The target is an ATP-binding cassette domain-containing protein from a Deltaproteobacteria bacterium.

Target sequence: MIQVRDLAASYSERGSKKIIFEALSFDIASGVPLSVIGPSGCGKTTLLYLLSGLKKPEKGEILFRGEPLNGHRREIALVLQHYGLLPWKTVFQNASLGLRIRGYSKKEAREVVFPILQELGIDHLLDRFPNQLSGGEKQRVAIARALALRPSLLLLDEPFSSLDAFTRENLQTLILSICQQRKLSLVHVTHSIEEAVFLGEKALVMNEGGYELLSINGLSVDERDSKYRKSQLFHQYCNLLREQLKR

Starting binder sequence: MTKEEELDKIVEEAVKKYGEAAKKYAVRPKYSFLLLLLQYEVPKDSELYKAIVEYMKENFEEYMKR

Co-folded model of the target and the binder:
């Protein structure tokens, strides 16, 4: 799905160049969830924008399905921490936004969007406005909007950071299920060790000393449930990531 | 220059120099709407674009002062 080769990125601050990372190389196989974890300012969000094609690398390259990633691709959907829901539009209108821009009729857009809203458990909210939604419901609408254009890669930036624990855990399980059923590749950025271990089959641990790509577990999506969260294996991987972050 | 023109310029600069603009414009709500314009390729001459820009202007100025 994605191949990253010797990637370098920096940004300018007060006329000086601050290097974010250098020589970053890794692969993302189709259907293998990747968690990106590290402290604030280590380049997690910058990496997401590079993977989305919204930012061009200074050095190295990114291949998407074997071809150089040159600019934004419709197959790659990026969802930021803040939902971006239009407050004067309903859940349906927000979720169908991209389709309607591309000329789909209301009826055609509904045929695509309604099953997605059902998968996300929010089809009963179709006519609601964003101010009538919980944070978890808003996030599900933002994800529905991203899924409506049928991406191959979903990029999530801190998708659970403002949610209570129960809502967060339910959404995590739901996202994994949807990605598996749709064979959708997932990359999510988080500062939460537990989220990284639960969602990822691989974790990219980033810090000032470099980066490390770890394999977390071989458990299927169906085995990643509340019992897994309480398991010794889960906590062992959490400790592994915690030690890597300290380096 | 009007606030509308300033916002349009900021959106274009963010598209062009994402890393440099991100810190200045990384106020949570407005960043999401910037992504919405860019990712969904909202036509600049559409009523939707105008509505989104107008909403950003009403809220963006408040966040720009922080």
């Amino acid at each position: 799905m994605i191949q990253v080769r010797d990637l370098a990125a920096s940004y300018s601050e007060r006329g000086s160049k601050k290097i974010i990372f250098e020589a970053l190389s890794f692969d993302i196989a189709s259907g293998v969830p990747l968690s990106v974890i590290g402290p604030s300012g280590c380049g997690k969000t910058t990496l997401l924008y590079l993977l989305s094609g919204l930012k061009k690398p200074e050095k190295g390259e990114i291949l998407f399905r074997g071809e150089p990633l040159n600019g934004h691709r419709r197959e790659i959907a990026l969802v930021l921490q803040h939902y971006g829901l239009l407050p004067w539009k309903t859940v349906f209108q927000n979720a169908s936004l991209g389709l309607r821009i591309r000329g789909y009729s209301k009826k055609e857009a509904r045929e695509v969007v309604f099953p997605i809203l059902q998968e996300l458990g929010i089809d009963h909210l179709l006519d609601r406005f964003p101010n009538q939604l919980s944070g978890g419901e808003k996030q599900r609408v933002a994800i529905a909007r991203a899924l409506a254009l049928r991406p191959s890669l979903l990029l999530l930036d801190e998708p659970f950071s403002s949610l209570d624990a129960f809502t967060r855990e339910n959404l995590q399980t739901l996202i994994l299920s949807i990605c598996q059923q749709r064979k959708l590749s997932l990359v999510h950025v988080t500062h939460s060790i537990e989220e990284a271990v639960f969602l990822g089959e691989k974790a990219l641990v980033m810090n000032e000393g470099g980066y490390e790509l770890l394999s977390i577990n071989g458990l299927s999506v169906d085995e990643r449930d509340s019992k897994y969260r309480k398991s010794q294996l889960f906590h062992q991987y959490c400790n592994l990531l915690r030690e890597q972050l300290k380096r | 220059m009007t606030k509308e023109e300033e916002l349009d310029k900021i959106v274009e600069e963010a598209v062009k120099k994402y890393g440099e603009a991100a810190k200045k414009y990384a106020v949570r709500p407005k960043y999401s709407f910037l992504l919405l314009l860019l990712q969904y390729e909202v036509p600049k001459d559409s009523e939707l674009y105008k509505a989104i820009v107008e909403y950003m202007k009403e809220n963006f100025e408040e966040y720009m002062k922080r």

All structures and binding outcomes here are model predictions, and none has been measured.

The first variant is Leu34→Met/Leu35→Ala, in the binder's second helix. Leu34 has no steady target contact, and Leu35 rests against target Leu80. Predicted binding after these edits is greatly improved, and the variant becomes the parent sequence. The binder shifts: Met34 reaches target Leu54, Ala35 grazes Leu54, Leu78 and Leu80, and binder Tyr31 gains target Leu54 and Lys55, while binder Phe33 and Gln39 give up some packing. A smaller side chain beside a flexible one may let the helix settle differently, though neither edit is tested alone.

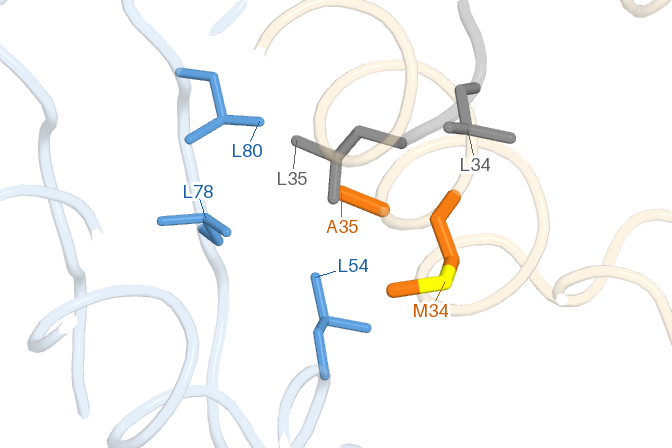
Leu34→Met/Leu35→Ala near target Leu54, Leu78 and Leu80, with old side chains gray, new ones orange and target residues blue. Dashes in these pictures mark polar contacts in a single prediction; the text counts only contacts that most of the models share.

Next comes Leu36→Ile/Tyr40→Phe. Leu36 brushes target Gly84, Leu86, Leu97 and Arg145, while Tyr40 sits among Leu97, Gly98, Arg145, Ala146 and Leu149 and hydrogen-bonds to the Ala146 backbone. The variant is predicted to bind about as strongly as the parent sequence, and like any variant that brings no gain, it is set aside. Ile36 makes only light contacts, and Phe40 keeps everything but Ala146. The ring therefore seems to matter more than its hydroxyl.

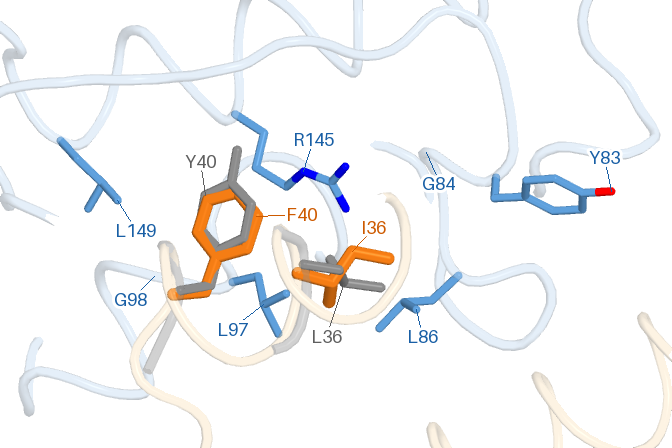
Leu36→Ile/Tyr40→Phe with target Gly84, Leu86, Leu97, Arg145 and Leu149.

Gln39→Lys changes a binder residue that lies against target His72 and Ala77 and hydrogen-bonds to the Leu78 backbone. Once it is in the sequence, expected affinity is much lower. The model cannot place the binder reliably. Losing the glutamine's hydrogen bond may matter in this background, but there are no new contacts to judge from.

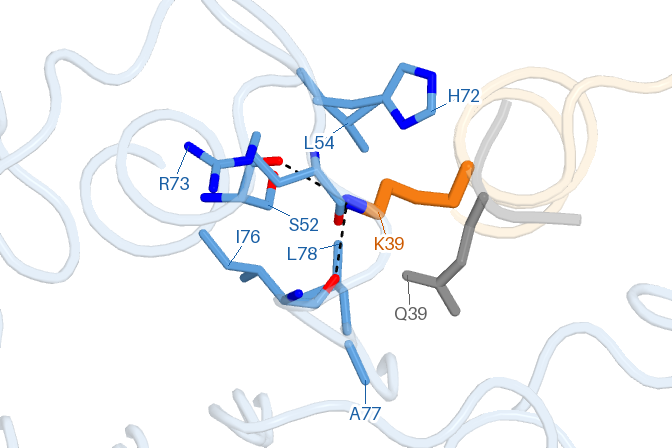
Gln39→Lys with target His72, Ala77 and Leu78.

Arg28→Leu/Glu41→Tyr replaces two charged binder residues. Arg28 hydrogen-bonds to target Thr45 and Gln81 and forms salt bridges with Asp157 and Glu158; Glu41, in a loop, pairs with target Arg74 and Arg102. Carrying these edits, the binder is predicted to be far weaker. No dependable complex emerges. Neither new side chain can form a salt bridge, a plausible cause, though the loss cannot be divided between them.

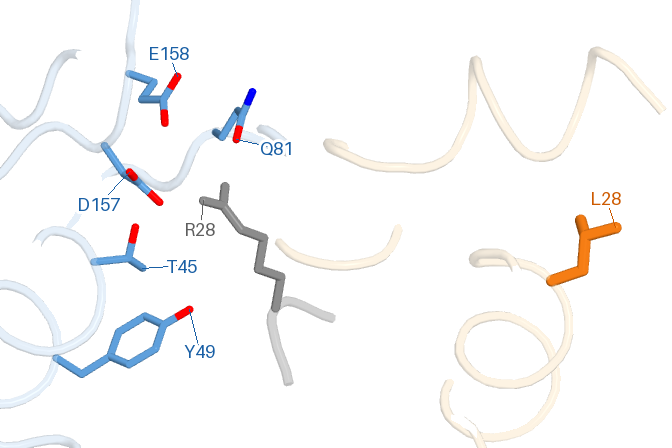
Arg28→Leu laid onto the parent's pose, with target Thr45, Gln81, Asp157 and Glu158.

In Tyr31→Arg/Gln39→Leu, the binder gives up a ring that lies against target Tyr49, Leu54 and Lys55, along with the amide bonded to the Leu78 backbone. The computed verdict is a large impairment. Arg31 only skims Thr45 and Tyr49. Leu39 meets Leu54, His72 and Leu78 and bonds to His72 through backbone, while binder Met34 loses Leu54. A charge may suit the largely hydrophobic patch at 31 poorly, and leucine's side chain cannot donate a hydrogen bond.

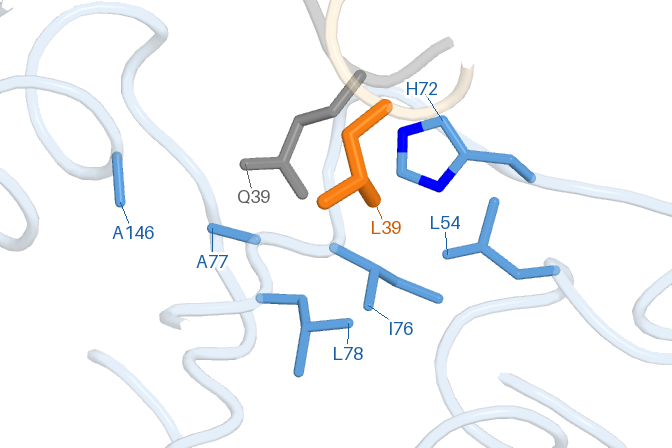
Gln39→Leu with target Leu54, His72 and Leu78.

Tyr31→Trp/Leu36→Phe enlarges both the ring on target Tyr49, Leu54 and Lys55 and the side chain that lightly touches Gly84, Leu86, Leu97 and Arg145. Modelled binding after these edits is sharply reduced. Trp31 keeps Tyr49 and Leu54 but loses Lys55. Phe36 presses more firmly on Leu86, Leu97 and Arg145, yet binder Val42 loses target Ile101. The added bulk may improve local packing at the expense of the overall fit.

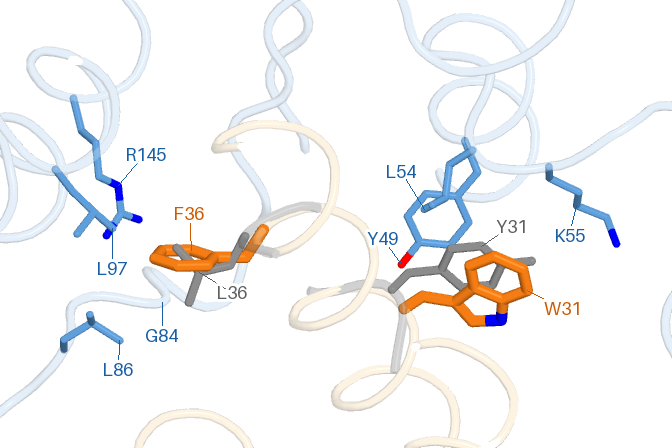
Tyr31→Trp/Leu36→Phe with target Tyr49, Leu54, Lys55, Leu86, Leu97 and Arg145.

Leu48→Val shortens a residue in the binder's third helix that has only glancing contact with target Leu86, Trp88, Lys89, Leu97 and Ile101. This variant is predicted to bind far less strongly than the parent sequence. Val48 grazes Leu97 alone, and the binder moves, with Tyr31 and Met34 both leaving target Leu54. Leucine's length may help set the docking position, and valine is also less favorable in a helix.

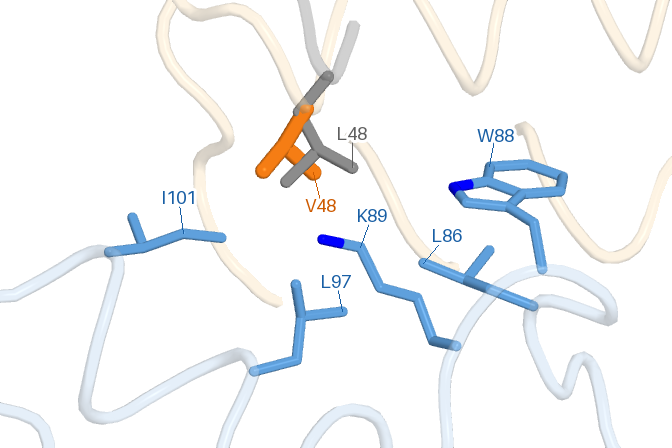
Leu48→Val with target Leu86, Trp88, Lys89, Leu97 and Ile101.

Lys23→Ala/Gln39→Ile alters a lysine that just reaches target Ser12 and the glutamine beside His72, Ala77 and Leu78. With both in the sequence, predicted affinity falls steeply. Ala23 skims Thr45, Ile39 lies against Leu54 and Leu78, and in the shifted pose binder Tyr31 loses Tyr49, Leu54 and Lys55. Nonpolar packing at 39 may be a poor substitute for a side-chain hydrogen bond, although Ala23 could contribute.

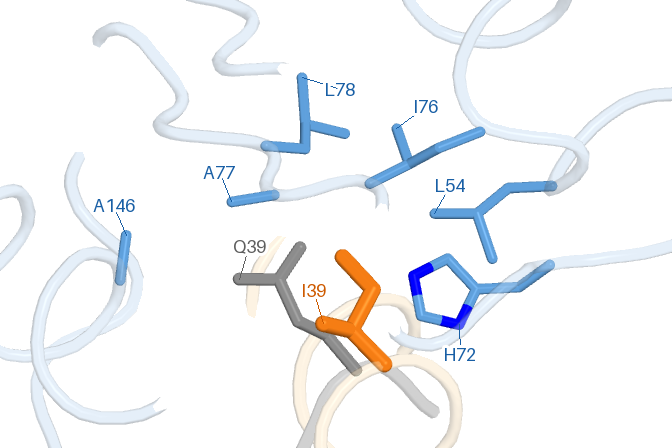
Gln39→Ile with target Leu54, His72, Ala77 and Leu78.

Val27→Tyr/Tyr31→Leu changes two binder residues at target Tyr49: Val27 brushes it, and Tyr31 covers it along with Leu54 and Lys55. Carrying them, the binder is predicted to be about as strong as the parent sequence. Tyr27 finds no steady partner, while Leu31 holds Tyr49 through packing and a backbone hydrogen bond. Binder Met34 moves from Leu54 to Tyr49, and gains elsewhere appear to balance losses. Position 31 evidently need not be aromatic in this setting.

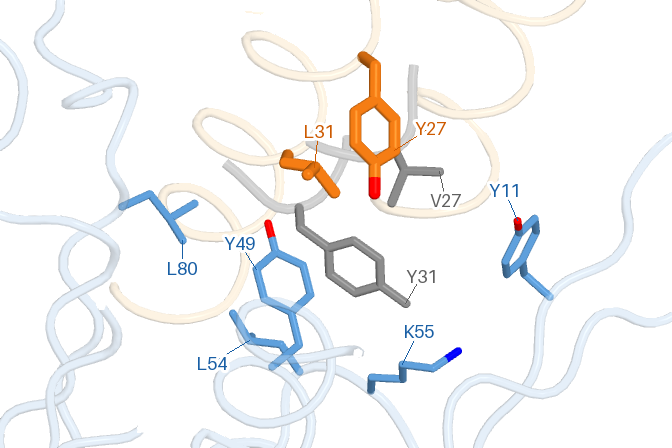
Val27→Tyr/Tyr31→Leu with target Tyr49, Leu54 and Lys55.

Pro29→Ser edits a residue of the binder's second helix with no steady target contact. The computed verdict is a clear improvement, and this variant becomes the parent sequence. Ser29 has no steady partner either, so contacts do not explain the gain. Serine restores a backbone NH and some flexibility, which might help the helix sit well.

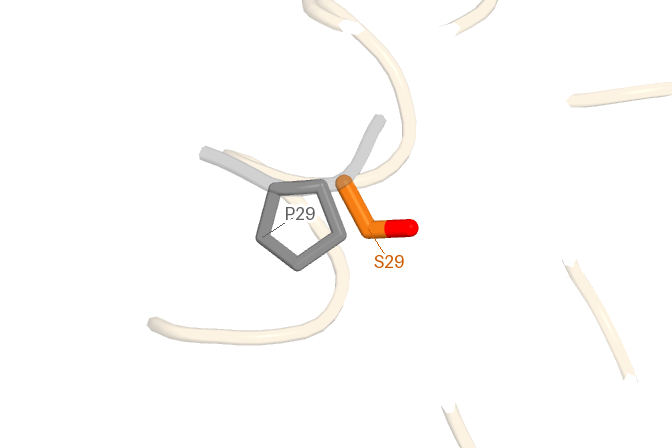
Pro29→Ser, with no target residue close enough to be drawn.

Lys23→Thr/Tyr40→Trp changes the lysine grazing target Ser12 and the ring held among Leu97, Gly98, Arg145, Ala146 and Leu149. Predicted binding after these edits is much reduced. Thr23 makes no lasting contact, and Trp40 keeps all but Ala146. Binder Glu20 gains a salt bridge to target Arg14 but also approaches the like charge of Glu13. Phe40 lost Ala146 without an overall penalty, so tryptophan's bulk or the loss of Lys23 is the likelier cause.

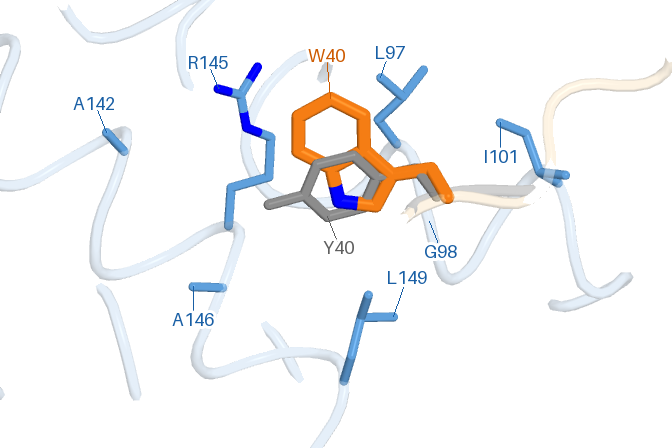
Tyr40→Trp with target Leu97, Gly98, Arg145, Ala146 and Leu149.

Ala35→Ile enlarges a binder side chain that only brushes target Leu54, Leu78 and Leu80. The variant seems, in the model, to bind about as strongly as the parent sequence. Ile35 fits against Leu78 and Leu80, and binder Leu36 gains target Leu86, but Arg28 loses its hydrogen bond to target Gln81. These changes may cancel; in any case, a small residue is not essential here.

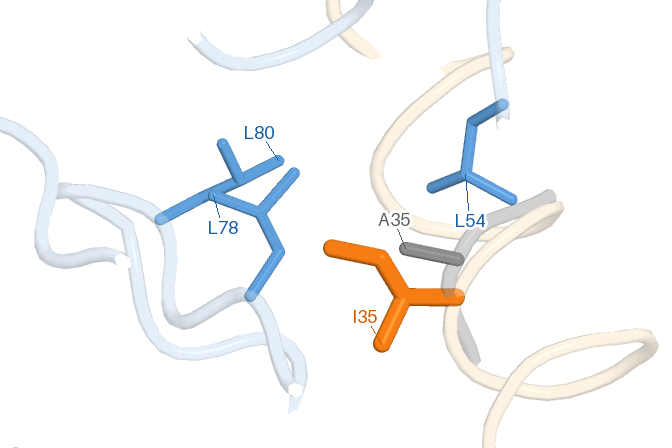
Ala35→Ile with target Leu54, Leu78 and Leu80.

Ala51→Arg/Ile52→Tyr lies in the binder's third helix, where both old residues touch target Trp88 and Ile52 also meets Leu86. Once these edits are in, expected affinity is lower. The new residues keep the same partners, so the contacts offer no explanation. Larger, more polar side chains may simply suit this hydrophobic surface less well.

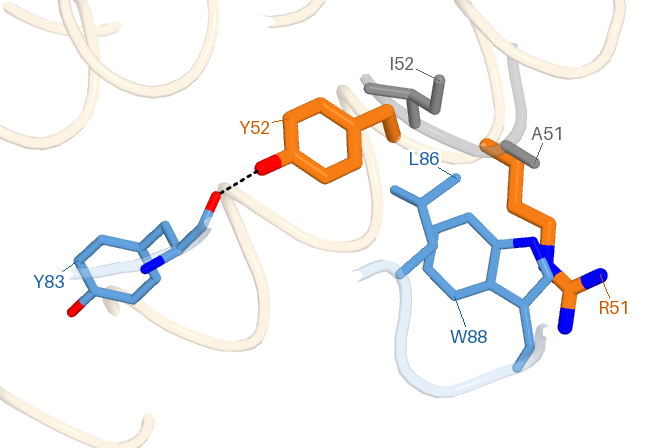
Ala51→Arg/Ile52→Tyr with target Leu86 and Trp88.

Gln39→Lys returns, now alongside Ser29, again replacing the amide that touches target His72 and Ala77 and bonds to the Leu78 backbone. Carrying it, the binder is predicted to be far weaker than the parent sequence. Its placement is once more uncertain, so Ser29 does not appear to be enough to accommodate the lysine.

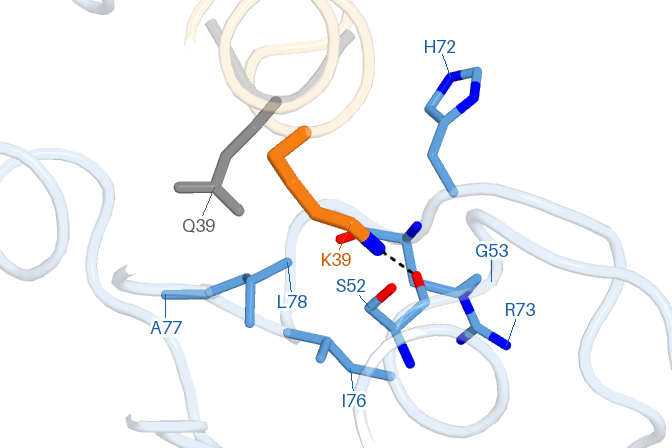
Gln39→Lys with target Ser52, His72, Ala77 and Leu78.

Arg28→Glu/Glu41→Met replaces the arginine bound to target Thr45, Gln81 and Asp157 and the glutamate paired with Arg74 and Arg102. The computed verdict is a severe impairment. No reliable binding arrangement is found. Glu28 would bring a negative charge toward Asp157, and Met41 offers the arginines no countercharge. Charge matching probably matters, though these two positions have only been changed together.

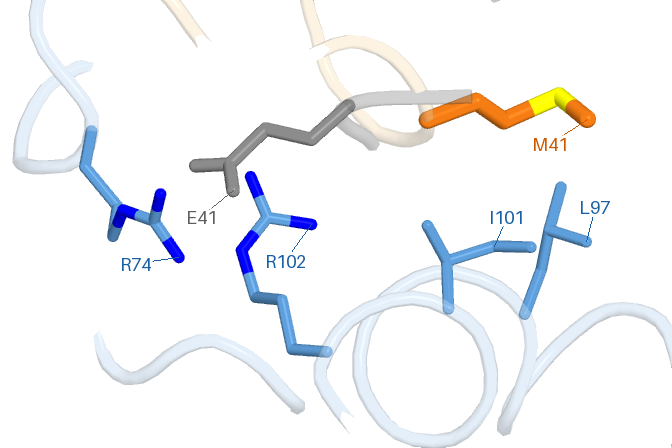
Glu41→Met with target Arg74, Leu97, Ile101 and Arg102.

In Leu36→Val/Ile52→Leu, the first old residue skims target Gly84, Leu86, Leu97 and Arg145, and the second rests on Leu86 and Trp88. Modelled binding after these edits is greatly reduced. Val36 contacts only Gly84, while Leu52 keeps both partners. Binder Arg28 gains target His82 but loses Gln81, Glu41 loses Arg102, and Val42 loses Ile101. Valine may be too short to support the surrounding fit, but Leu52 cannot be ruled out.

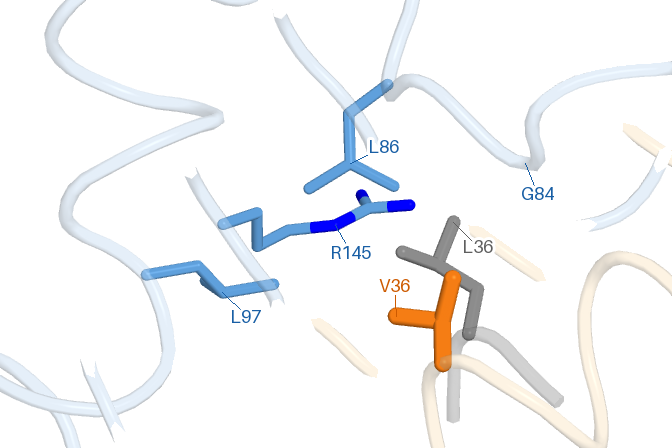
Leu36→Val with target Gly84, Leu86, Leu97 and Arg145.

Leu36→Ile/Gln39→Lys changes the leucine lightly touching target Gly84, Leu86, Leu97 and Arg145 and the glutamine at His72, Ala77 and Leu78. This variant is predicted to bind more strongly than the parent sequence, and replaces it. Ile36 settles on Gly84. Lys39 lies along Leu54 and His72 and hydrogen-bonds to His72 and the backbones of target Ser52, Arg73 and Ile76. Binder Ala35 gains Leu80 and Glu41 gains His72, although the Arg28 bond to Gln81 and the Glu41 bridge to Arg102 go. Lys39 alone fared badly in the same parent, so Ile36 makes the difference, perhaps by seating the helix so that the lysine's amine reaches backbone carbonyls.

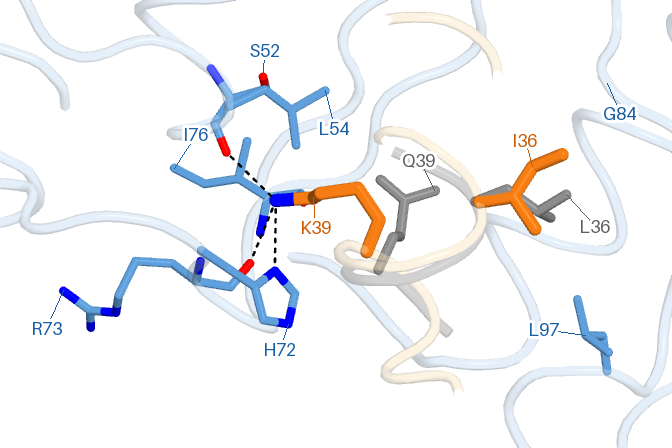
Leu36→Ile/Gln39→Lys with target Ser52, Leu54, His72, Arg73, Ile76 and Gly84.

Lys39→His/Tyr40→Asp replaces the lysine bonded to target Ser52, His72, Arg73 and Ile76 and the ring against Leu97, Gly98, Arg145 and Leu149. With these in the sequence, predicted affinity is far lower. The model finds no trustworthy pose. Histidine is probably too short to reproduce the lysine's bonds, and aspartate would put a charge in a mostly hydrophobic site; either could be responsible.

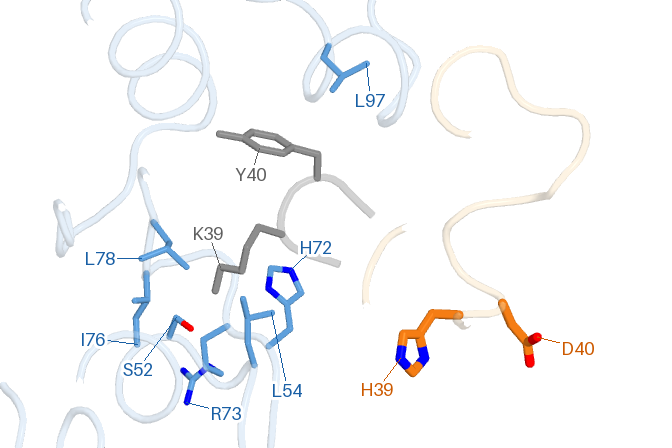
Lys39→His/Tyr40→Asp laid onto the parent's pose, with target Ser52, His72, Arg73, Ile76 and Leu97.

The best design carries Pro29→Ser/Leu34→Met/Leu35→Ala/Leu36→Ile/Gln39→Lys. It is predicted to bind far better than the starting binder, with a confidently modelled interface.

Final binder sequence: MTKEEELDKIVEEAVKKYGEAAKKYAVRSKYSFMAILLKYEVPKDSELYKAIVEYMKENFEEYMKR

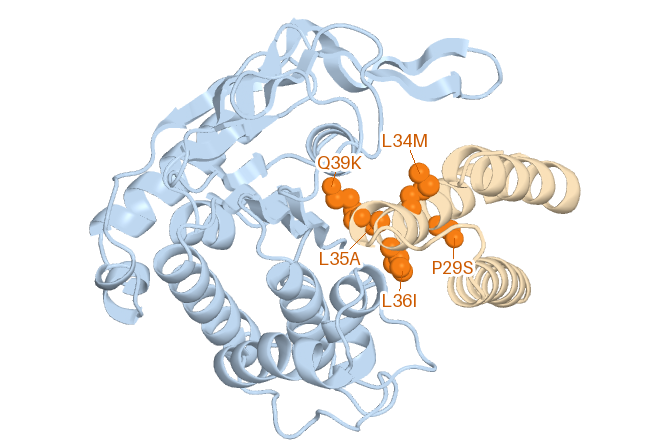
The whole final complex, with the target pale blue, the binder pale orange and side chains that differ from the start as orange spheres.

Against this target, the predictions favor hydrophobic packing held in place by a few polar anchors. On the binder's second helix, they favor tyrosine or perhaps leucine at 31 for target Tyr49, Met34 and Leu38 against Leu54, and alanine or isoleucine at 35 beside Leu80. Position 40 suits a tyrosine or phenylalanine ring among Leu97, Gly98, Arg145 and Leu149. Position 39 suits a hydrogen-bond donor for the target backbone: glutamine, or better, lysine accompanied by Ile36. Away from the contacts, serine is preferred to proline at 29.

Further along the binder, the predictions favor acidic Glu41 for target Arg74, Val42 and Leu48 against Ile101, and Ala51, Ile52 and Tyr55 around Trp88. They disfavor shortening Leu48 to valine and introducing Lys39 while 36 is still leucine. With less certainty, because the edits came in pairs, they also argue against replacing Arg28 and Glu41, nonpolar residues at 39, tryptophan or a charge at 31 or 40, valine or phenylalanine at 36, and bulky polar residues at 51 and 52.